Nanobody mutations at a site on Mucilaginibacter DinB

This site on the damage-inducible protein DinB from Mucilaginibacter mixes hydrophobic and acidic side chains across helices and loops. A binder has to cover nonpolar surface without stripping water from charged groups that it leaves unpaired. All structures and outcomes here are computational predictions, not measurements.

Target sequence: MMKNYFIRLFNYDAHANRQMNGLIAQFGGLEKSRGWMAHLLAAQQIWLLRCKNLPAPGVPLWPDNSTEEMTGFITANHADWLSYLETLQPQNFDRVITYKTLKGDGFENTLSDILAHVINHGTHHRAQIGQHLKQAGATLPANDYILYVRDLEKTTS

Starting nanobody: EVQLVESGGGLVQPGGSLRLSCAASGFAISIYFLSWVRQAPGKGLEWIGRILDSGSTKYNPSLQSLVTISRDNSKNTLYLQMNSLRAEDTATYYCARDLLFGGGMYYWGQGTTVTVSS

The predicted pose of the binder on its target:
């Protein structure tokens, strides 16, 4: 139950990110919105490393990322998260993940709370991107999660 | 599990050429960005370049005339072609799956050592 629910949420997350990144690319040079998309995607990578008990990343060695590169990271993050979720058993969702922030402060959270946070964090930054895109003259797609679910029901019926 | 295994290192004369290979398993290289990174003895990590999921490449500007990154998706293998090698190119060469944050010990191979010496 919880595994399939989060798989659907991460499928929605990737879908919504592709829509927003596509609009950023269409309107070109929206540096602030590119920054929020990059932050959203980077946070997904950090959280997955924490869930896997892998070392926190250091400072970036790579150059700044274009919307083409972010399209690739949306796909890669989605594939990595689905692969991780597929390994989970029902009892794993209550397990505690121990991690450190980039400043070195230690925290503990349940896996289910971390998964919910990743989804909520994505929605938060997509809202910021959406506001910036509207100021640039874009018409935003109807991309609420419930609309995504309705569309799935149409394709499965 | 994700694995990356570099090969093709060795001793090469100054001015020579060498092609390094990175065999990937546990993921399809066609959907991820991959980078080559090197570490000369006693030095920090130096990013060489990356290949995007589209096949487009981006290089460290100081190295771009000396190196070419390519891949073979059917063999799940990444390549680094190096030409006109110099003693300063002596290093351990690593392939890695890219993250937005850059380097670290996330998805790296064990490295292959290249020694440029007469």
């Amino acid at each position: 139950m919880m595994k399939n629910y989060f798989i659907r949420l991460f499928n929605y997350d990737a879908h919504a990110n592709r829509q927003m990144n596509g609009l950023i690319a269409q309107f070109g040079g929206l540096e602030k919105s590119r920054g929020w998309m990059a932050h959203l995607l980077a946070a997904q990578q950090i959280w997955l490393l924490r869930c896997k008990n892998l070392p926190a990343p250091g400072v970036p060695l790579w150059p700044d990322n274009s919307t083409e590169e972010m399209t690739g990271f949306i796909t890669a993050n989605h594939a990595d998260w689905l692969s991780y979720l597929e390994t989970l058993q029902p009892q794993n969702f209550d397990r505690v993940i121990t991690y450190k922030t980039l400043k070195g402060d230690g925290f503990e959270n349940t896996l289910s709370d971390i998964l919910a946070h990743v989804i909520n964090h994505g929605t938060h930054h997509r809202a910021q991107i959406g506001q910036h895109l509207k100021q640039a003259g874009a018409t935003l797609p109807a991309n609420d999660y419930i609309l995504y679910v309705r569309d799935l029901e149409k394709t499965t019926s | 599990e994700v694995q990356l295994v570099e090969s093709g290192g060795g001793l090469v004369q100054p001015g020579g050429s060498l092609r390094l290979s990175c065999a990937a398993s546990g993921f399809a290289i066609s959907i991820y960005f991959l980078s080559w990174v090197r570490q000369a003895p006693g030095k920090g990590l130096e990013w060489i370049g990356r290949i995007l999921d589209s096949g487009s490449t981006k290089y460290n500007p100081s190295l771009q005339s000396l190196v070419t990154i390519s891949r073979d998706n059917s063999k799940n293998t990444l390549y680094l072609q190096m030409n006109s090698l110099r003693a300063e190119d002596t290093a351990t060469y690593y392939c890695a799956r890219d993250l937005l944050f850059g380097g670290g010990m996330y998805y790296w191979g064990q490295g292959t050592t290249v020694t440029v010496s007469s």

Numbering is sequential along each chain. The starting nanobody, which has no reliable modelled pose, is the first parent sequence; a variant replaces its parent only by improving on it.

(1) With serine 54 to threonine included in CDR2, the binder is predicted to track the parent sequence closely. Neither adopts a dependable pose, so the added methyl group cannot be assigned a contact. Ser54 stays.

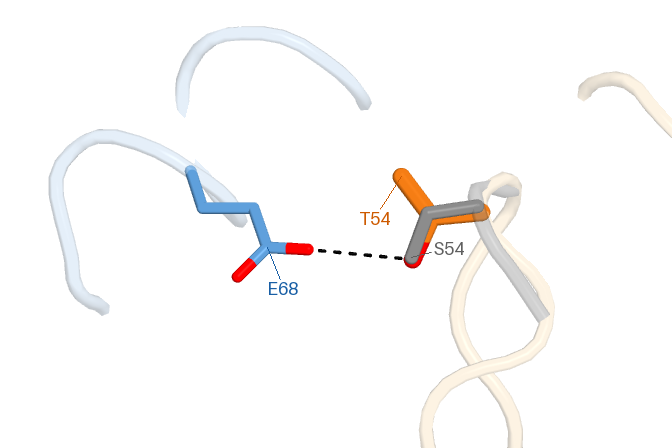
Serine 54 to threonine near target Glu68, with the old side chain gray, the new one orange and the target blue. Here and below, any dashes link polar atoms that lie close in one sampled model; the text goes by what most predictions agree on, which may be fewer bonds.

(2) Once tyrosine 106 to glutamine is introduced in CDR3, the predicted interaction weakens. An aromatic ring is lost, but without a settled pose for either sequence, contacts cannot explain the decline.

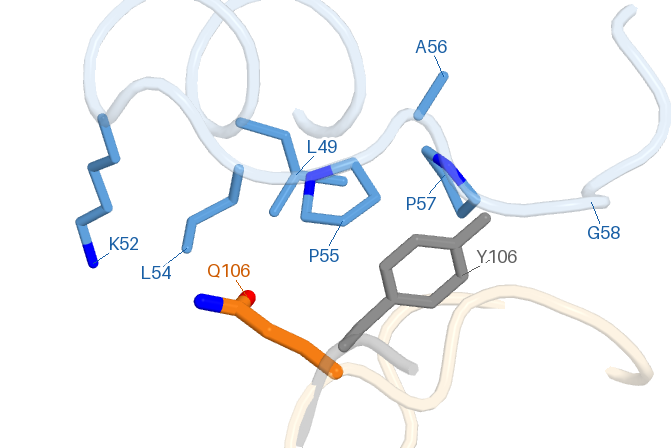
Tyrosine 106 to glutamine, with target Leu49, Pro55 and Pro57.

(3) As a result of isoleucine 31 to leucine, leucine 52 to lysine, aspartate 53 to asparagine and leucine 100 to isoleucine, predicted affinity increases. A defined pose emerges, with Leu31 in CDR1 resting on target Gly72, Thr75 and Ala76. In CDR2, Lys52 forms a salt bridge with target Glu69, while Asn53 hydrogen-bonds to that glutamate's backbone. In CDR3, Ile100 lies against target Leu41, Ala42, Gln45, Asn65 and Phe73, and its backbone bonds to Gln45 and Asn65. Adding a positive charge and removing a negative one plausibly suits this acidic patch, although no mutation can be credited alone. All four are carried forward.

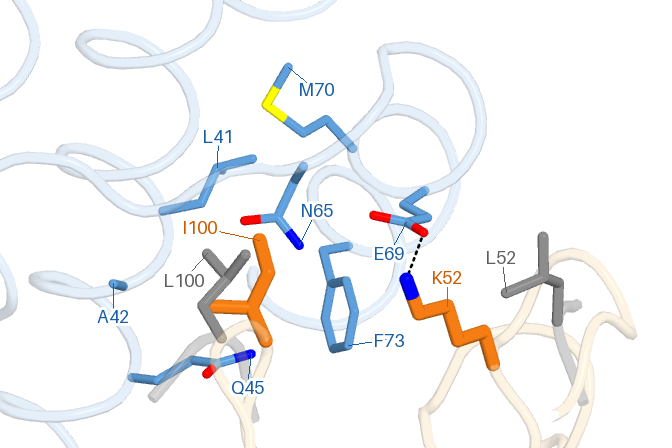
Leucine 100 to isoleucine and leucine 52 to lysine, with target Leu41, Gln45, Glu69 and Phe73.

(4) Glycine 102 to serine merits attention because it greatly impairs predicted binding. Gly102 in CDR3 has no steady target contact, yet the variant loses its defined pose. The loop may need a backbone shape that glycine adopts more readily.

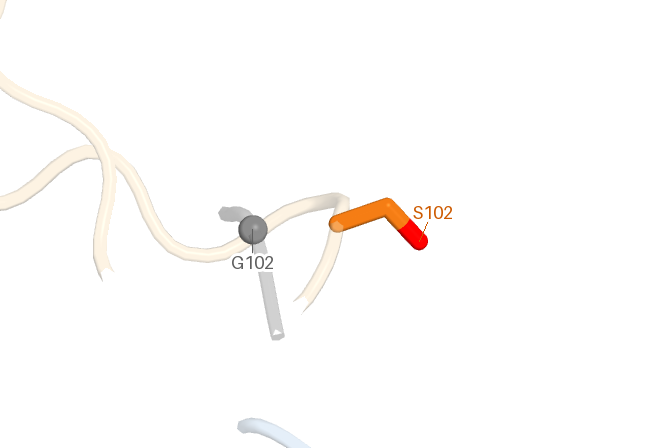
Glycine 102 to serine, with no target residue near enough to draw.

(5) With leucine 99 to asparagine and tyrosine 106 to lysine included, the binder is expected to fall far below the parent sequence. Both original CDR3 residues touch target Leu49 and Pro57. The variant cannot be placed reliably, perhaps because two polar replacements leave this nonpolar patch poorly covered.

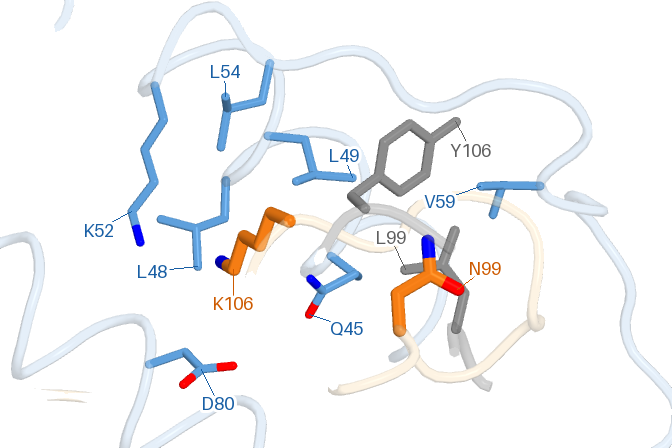
Tyrosine 106 to lysine and leucine 99 to asparagine, with target Gln45, Leu49 and Lys52.

(6) Once leucine 31 to threonine, phenylalanine 33 to asparagine, arginine 97 to glutamate and leucine 99 to valine are introduced, the modelled interaction weakens sharply. In the parent sequence, Phe33 meets target Glu69 and Phe73, and Arg97 forms a salt bridge with target Asp80. No clear pose survives. Charge reversal and three smaller side chains could each contribute.

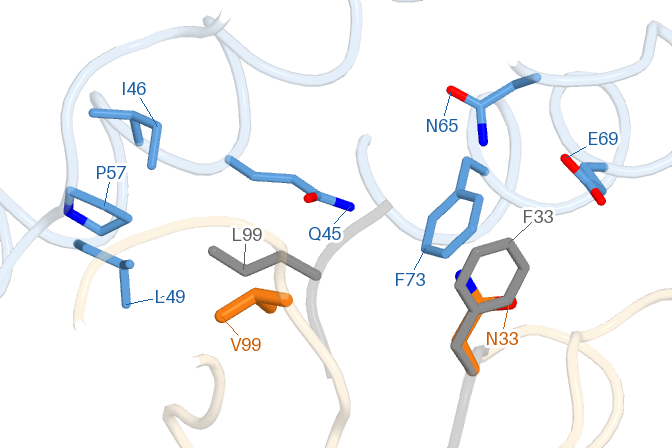
Leucine 99 to valine and phenylalanine 33 to asparagine, overlaid on the parent pose, with target Leu49, Glu69 and Phe73.

(7) As a result of phenylalanine 101 to leucine, computed affinity decreases steeply. The CDR3 ring sits among target Ala42, Ile46, Pro57 and Pro60, spanning helix and loop. Leucine leaves the pose uncertain, suggesting that hydrophobicity is insufficient without the ring's size or flatness.

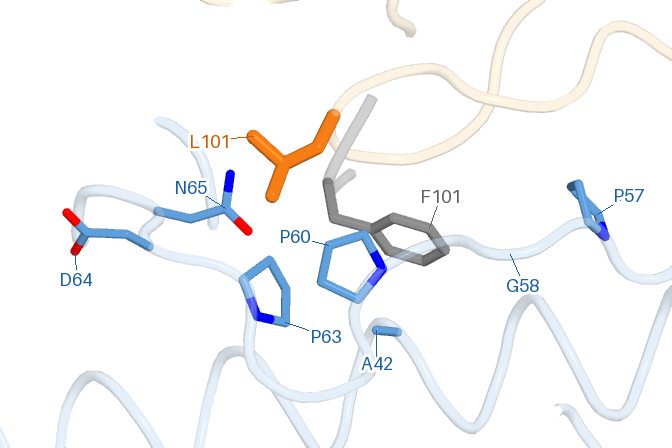
Phenylalanine 101 to leucine, with target Ala42, Pro57 and Pro60.

(8) Serine 54 to threonine merits another look because it greatly improves predicted binding. Ser54 makes no lasting contact, whereas Thr54 leans on target Glu68 and Glu69, probably helped by its extra methyl group. The same mutation is neutral in variant 1, so its benefit seems to require an already positioned CDR2. Thr54 joins the parent sequence.

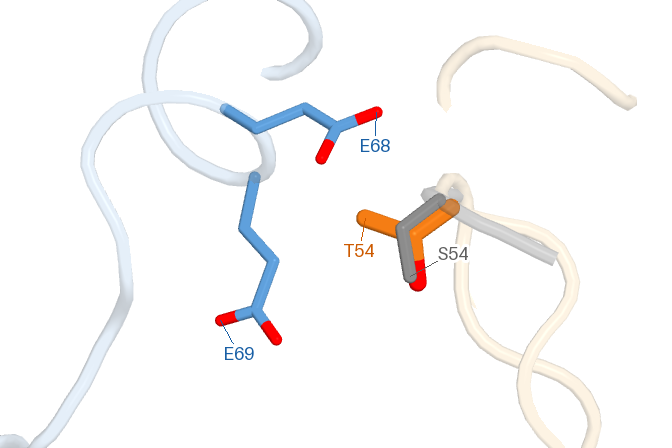
Serine 54 to threonine, with target Glu68 and Glu69.

(9) With tyrosine 32 to phenylalanine and leucine 99 to histidine included, the binder is predicted to underperform the parent sequence by a wide margin. Tyr32 in CDR1 hydrogen-bonds to target Asp80 and the Ala76 backbone, while Leu99 touches target Gln45, Leu49 and Pro57. The pose becomes unreliable, possibly through the missing hydroxyl, the new imidazole or both.

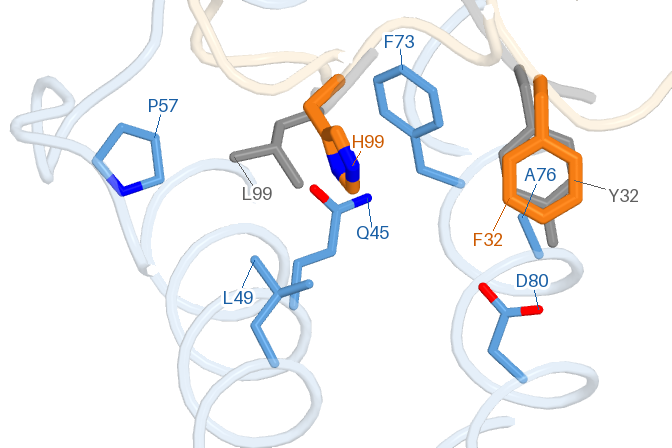
Leucine 99 to histidine and tyrosine 32 to phenylalanine, with target Gln45, Leu49, Ala76 and Asp80.

(10) Once arginine 97 to tyrosine and tyrosine 106 to lysine are introduced, the predicted interaction weakens greatly, leaving no dependable pose. Tyrosine cannot reproduce the salt bridge to target Asp80, and lysine is probably a poorer neighbour for target Leu49.

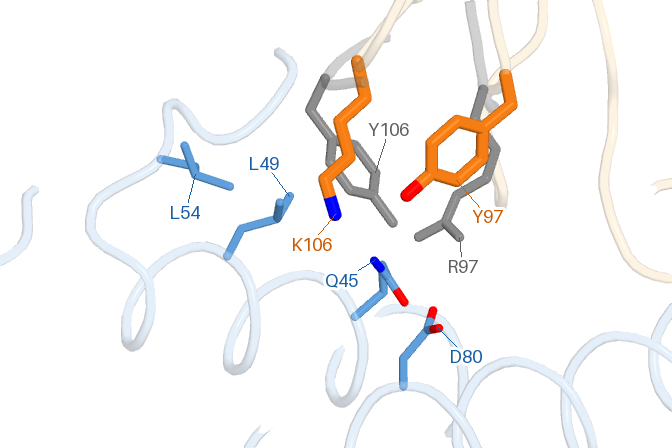
Tyrosine 106 to lysine and arginine 97 to tyrosine, with target Leu49 and Asp80.

(11) As a result of leucine 31 to methionine, modelled affinity drops sharply. Leu31 covers the small target residues Gly72, Thr75 and Ala76, whereas the variant has no settled placement. A longer, more flexible side chain may fit this helical surface less well.

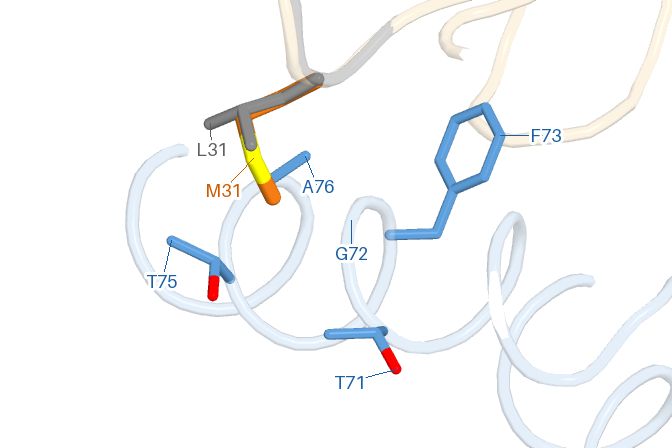
Leucine 31 to methionine, overlaid on the parent pose, with target Gly72, Thr75 and Ala76.

(12) Combining alanine 28 to threonine, phenylalanine 33 to tyrosine, isoleucine 100 to leucine and tyrosine 106 to glutamine is informative because it severely impairs predicted binding. Position 28 has no steady contact either way, and Tyr33 gains hydrogen bonds to target Asn65 and Glu69. However, Leu100 gives up target Leu41, Ala42 and Asn65 for Ala76, and Gln106 only grazes target Leu49. Elsewhere, Phe101 gains packing, but hydrogen bonds vanish from Tyr32 to the target Ala76 backbone and from Tyr107 to target Lys52. The losses apparently outweigh the gains.

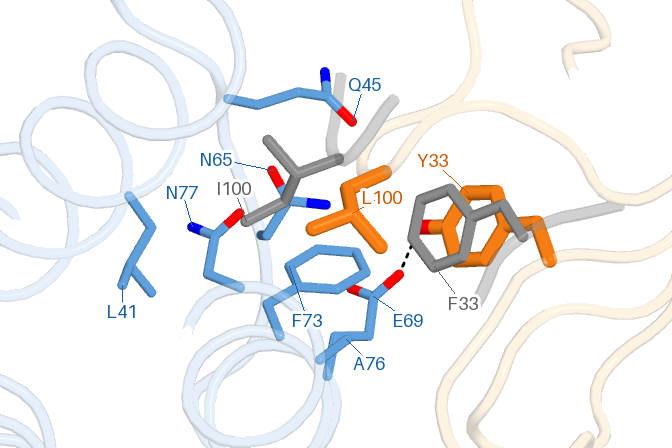
Isoleucine 100 to leucine and phenylalanine 33 to tyrosine, with target Gln45, Asn65, Glu69 and Phe73.

(13) With asparagine 53 to isoleucine included, the binder is expected to trail far behind the parent sequence. Asn53 hydrogen-bonds to the backbone of target Glu69. A hydrocarbon side chain cannot do so, which may explain why the pose becomes uncertain.

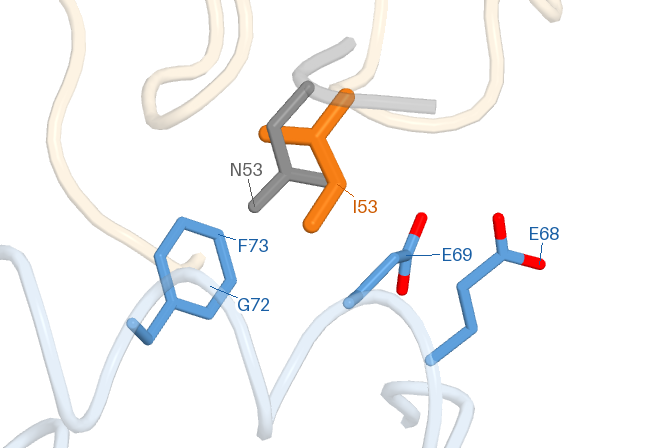
Asparagine 53 to isoleucine, with target Glu68, Glu69 and Phe73.

(14) Once leucine 34 to methionine and isoleucine 100 to leucine are introduced, the computed interaction weakens. Neither residue at 34 steadily touches the target, while Leu100 again loses target Leu41, Ala42 and Asn65. Isoleucine's branching close to the backbone appears to fit better, though an indirect effect of Met34 remains possible.

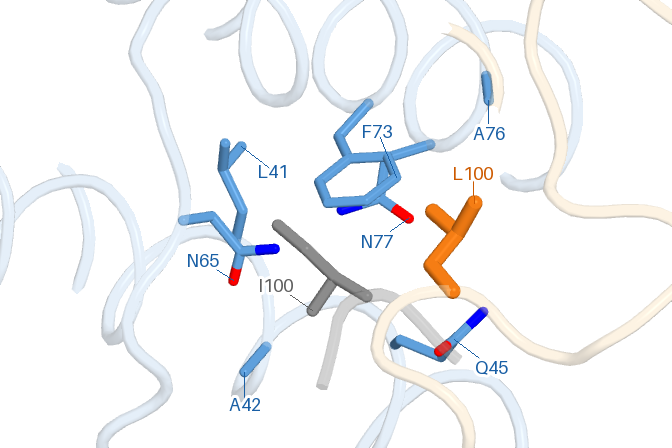
Isoleucine 100 to leucine, with target Leu41, Ala42, Asn65 and Phe73.

(15) As a result of lysine 52 to phenylalanine and phenylalanine 101 to asparagine, predicted affinity decreases greatly. The variant lacks both the charge that pairs with target Glu69 and the ring beside target Ile46 and Pro60. Either loss could account for its undefined pose.

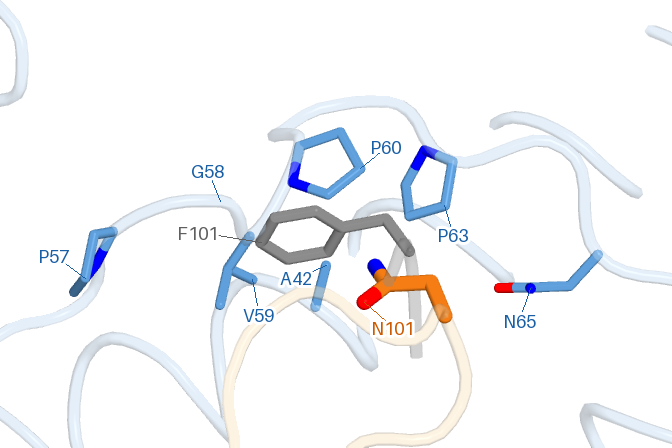
Phenylalanine 101 to asparagine, with target Ala42, Pro57 and Pro60.

(16) Pairing phenylalanine 33 to histidine with leucine 99 to threonine is informative because it improves predicted binding. His33 keeps the contacts with target Glu69 and Phe73, adds a hydrogen bond to Glu69 and reaches target Trp62. Thr99 retains target Gln45 but releases Leu49 and Pro57. Binder Arg50 and Asp98 now also meet Trp62, and Phe101 gains a backbone-to-backbone hydrogen bond with target Leu61. The smaller side chains may let this target loop settle closer, though their contributions are not separated. Both mutations are carried forward.

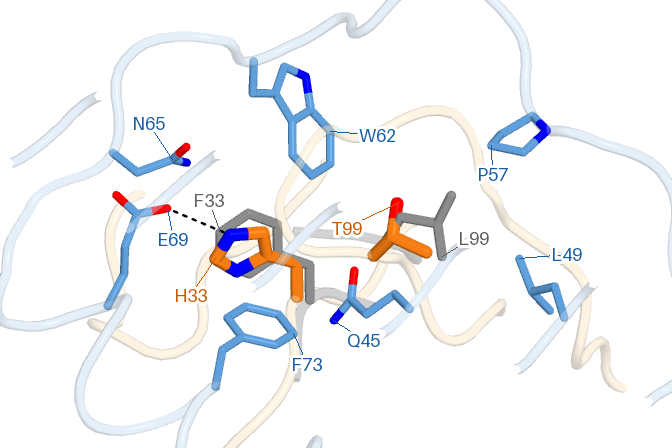
Phenylalanine 33 to histidine and leucine 99 to threonine, with target Gln45, Trp62, Glu69 and Phe73.

(17) With lysine 52 to arginine, threonine 99 to leucine, glycine 102 to serine and glycine 103 to proline included, the binder is predicted to fall far short of the parent sequence. There, Lys52 pairs with target Glu69, Thr99 touches target Gln45, and both glycines brush target Leu61. The variant has no reliable pose. Arginine preserves the charge, so a constrained CDR3 is a plausible cause, consistent with variant 4.

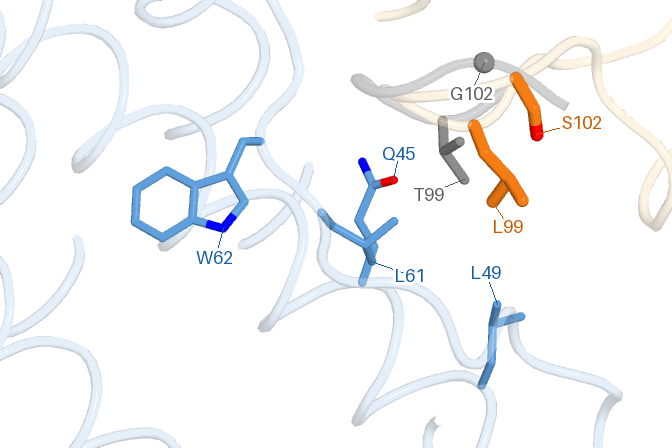
Threonine 99 to leucine and glycine 102 to serine, with target Gln45, Leu49, Leu61 and Trp62.

(18) Once threonine 54 to valine, arginine 97 to tyrosine, phenylalanine 101 to leucine and glycine 102 to asparagine are introduced, the modelled interaction weakens drastically and the pose is unresolved. The mutations remove a hydroxyl near target Glu68, the salt bridge to target Asp80, the ring beside target Ile46 and a flexible glycine. Variant 7 suggests that losing the ring could suffice.

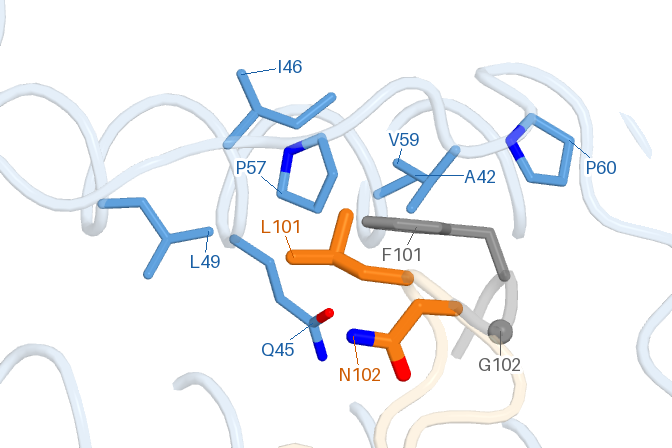
Phenylalanine 101 to leucine and glycine 102 to asparagine, with target Ala42, Ile46, Pro57 and Pro60.

Variant 16 is the best overall, with a confidently modelled interface and far better predicted binding than the starting nanobody.

Final sequence: EVQLVESGGGLVQPGGSLRLSCAASGFAISLYHLSWVRQAPGKGLEWIGRIKNTGSTKYNPSLQSLVTISRDNSKNTLYLQMNSLRAEDTATYYCARDTIFGGGMYYWGQGTTVTVSS

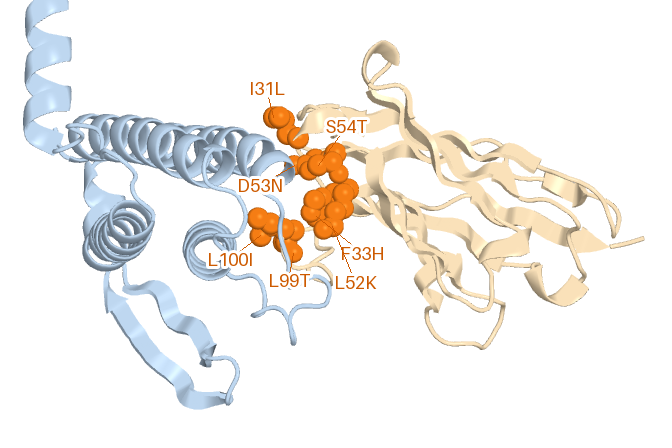
The final complex, with the target pale blue, the binder pale orange and side chains that differ from the start as orange spheres.

The predictions favor a binder with a precisely shaped hydrophobic core: beta-branched Ile100, aromatic Phe101 and, nearby, Leu31, with Tyr106 covering target Leu49. Around it they favor partners for the target's acids. Binder Lys52, Asn53, Thr54 and His33 surround target Glu69 with positive charge, hydrogen bonds and packing, while binder Arg97 and Tyr32 engage target Asp80. Small, polar Thr99 is favored together with His33, and position 102 is best left as glycine. The predictions argue against methionine at 31, isoleucine at 53 and leucine at 101. Less directly, from combined mutations, they also discourage leucine at 100 and loss of positive charge at 52 or 97.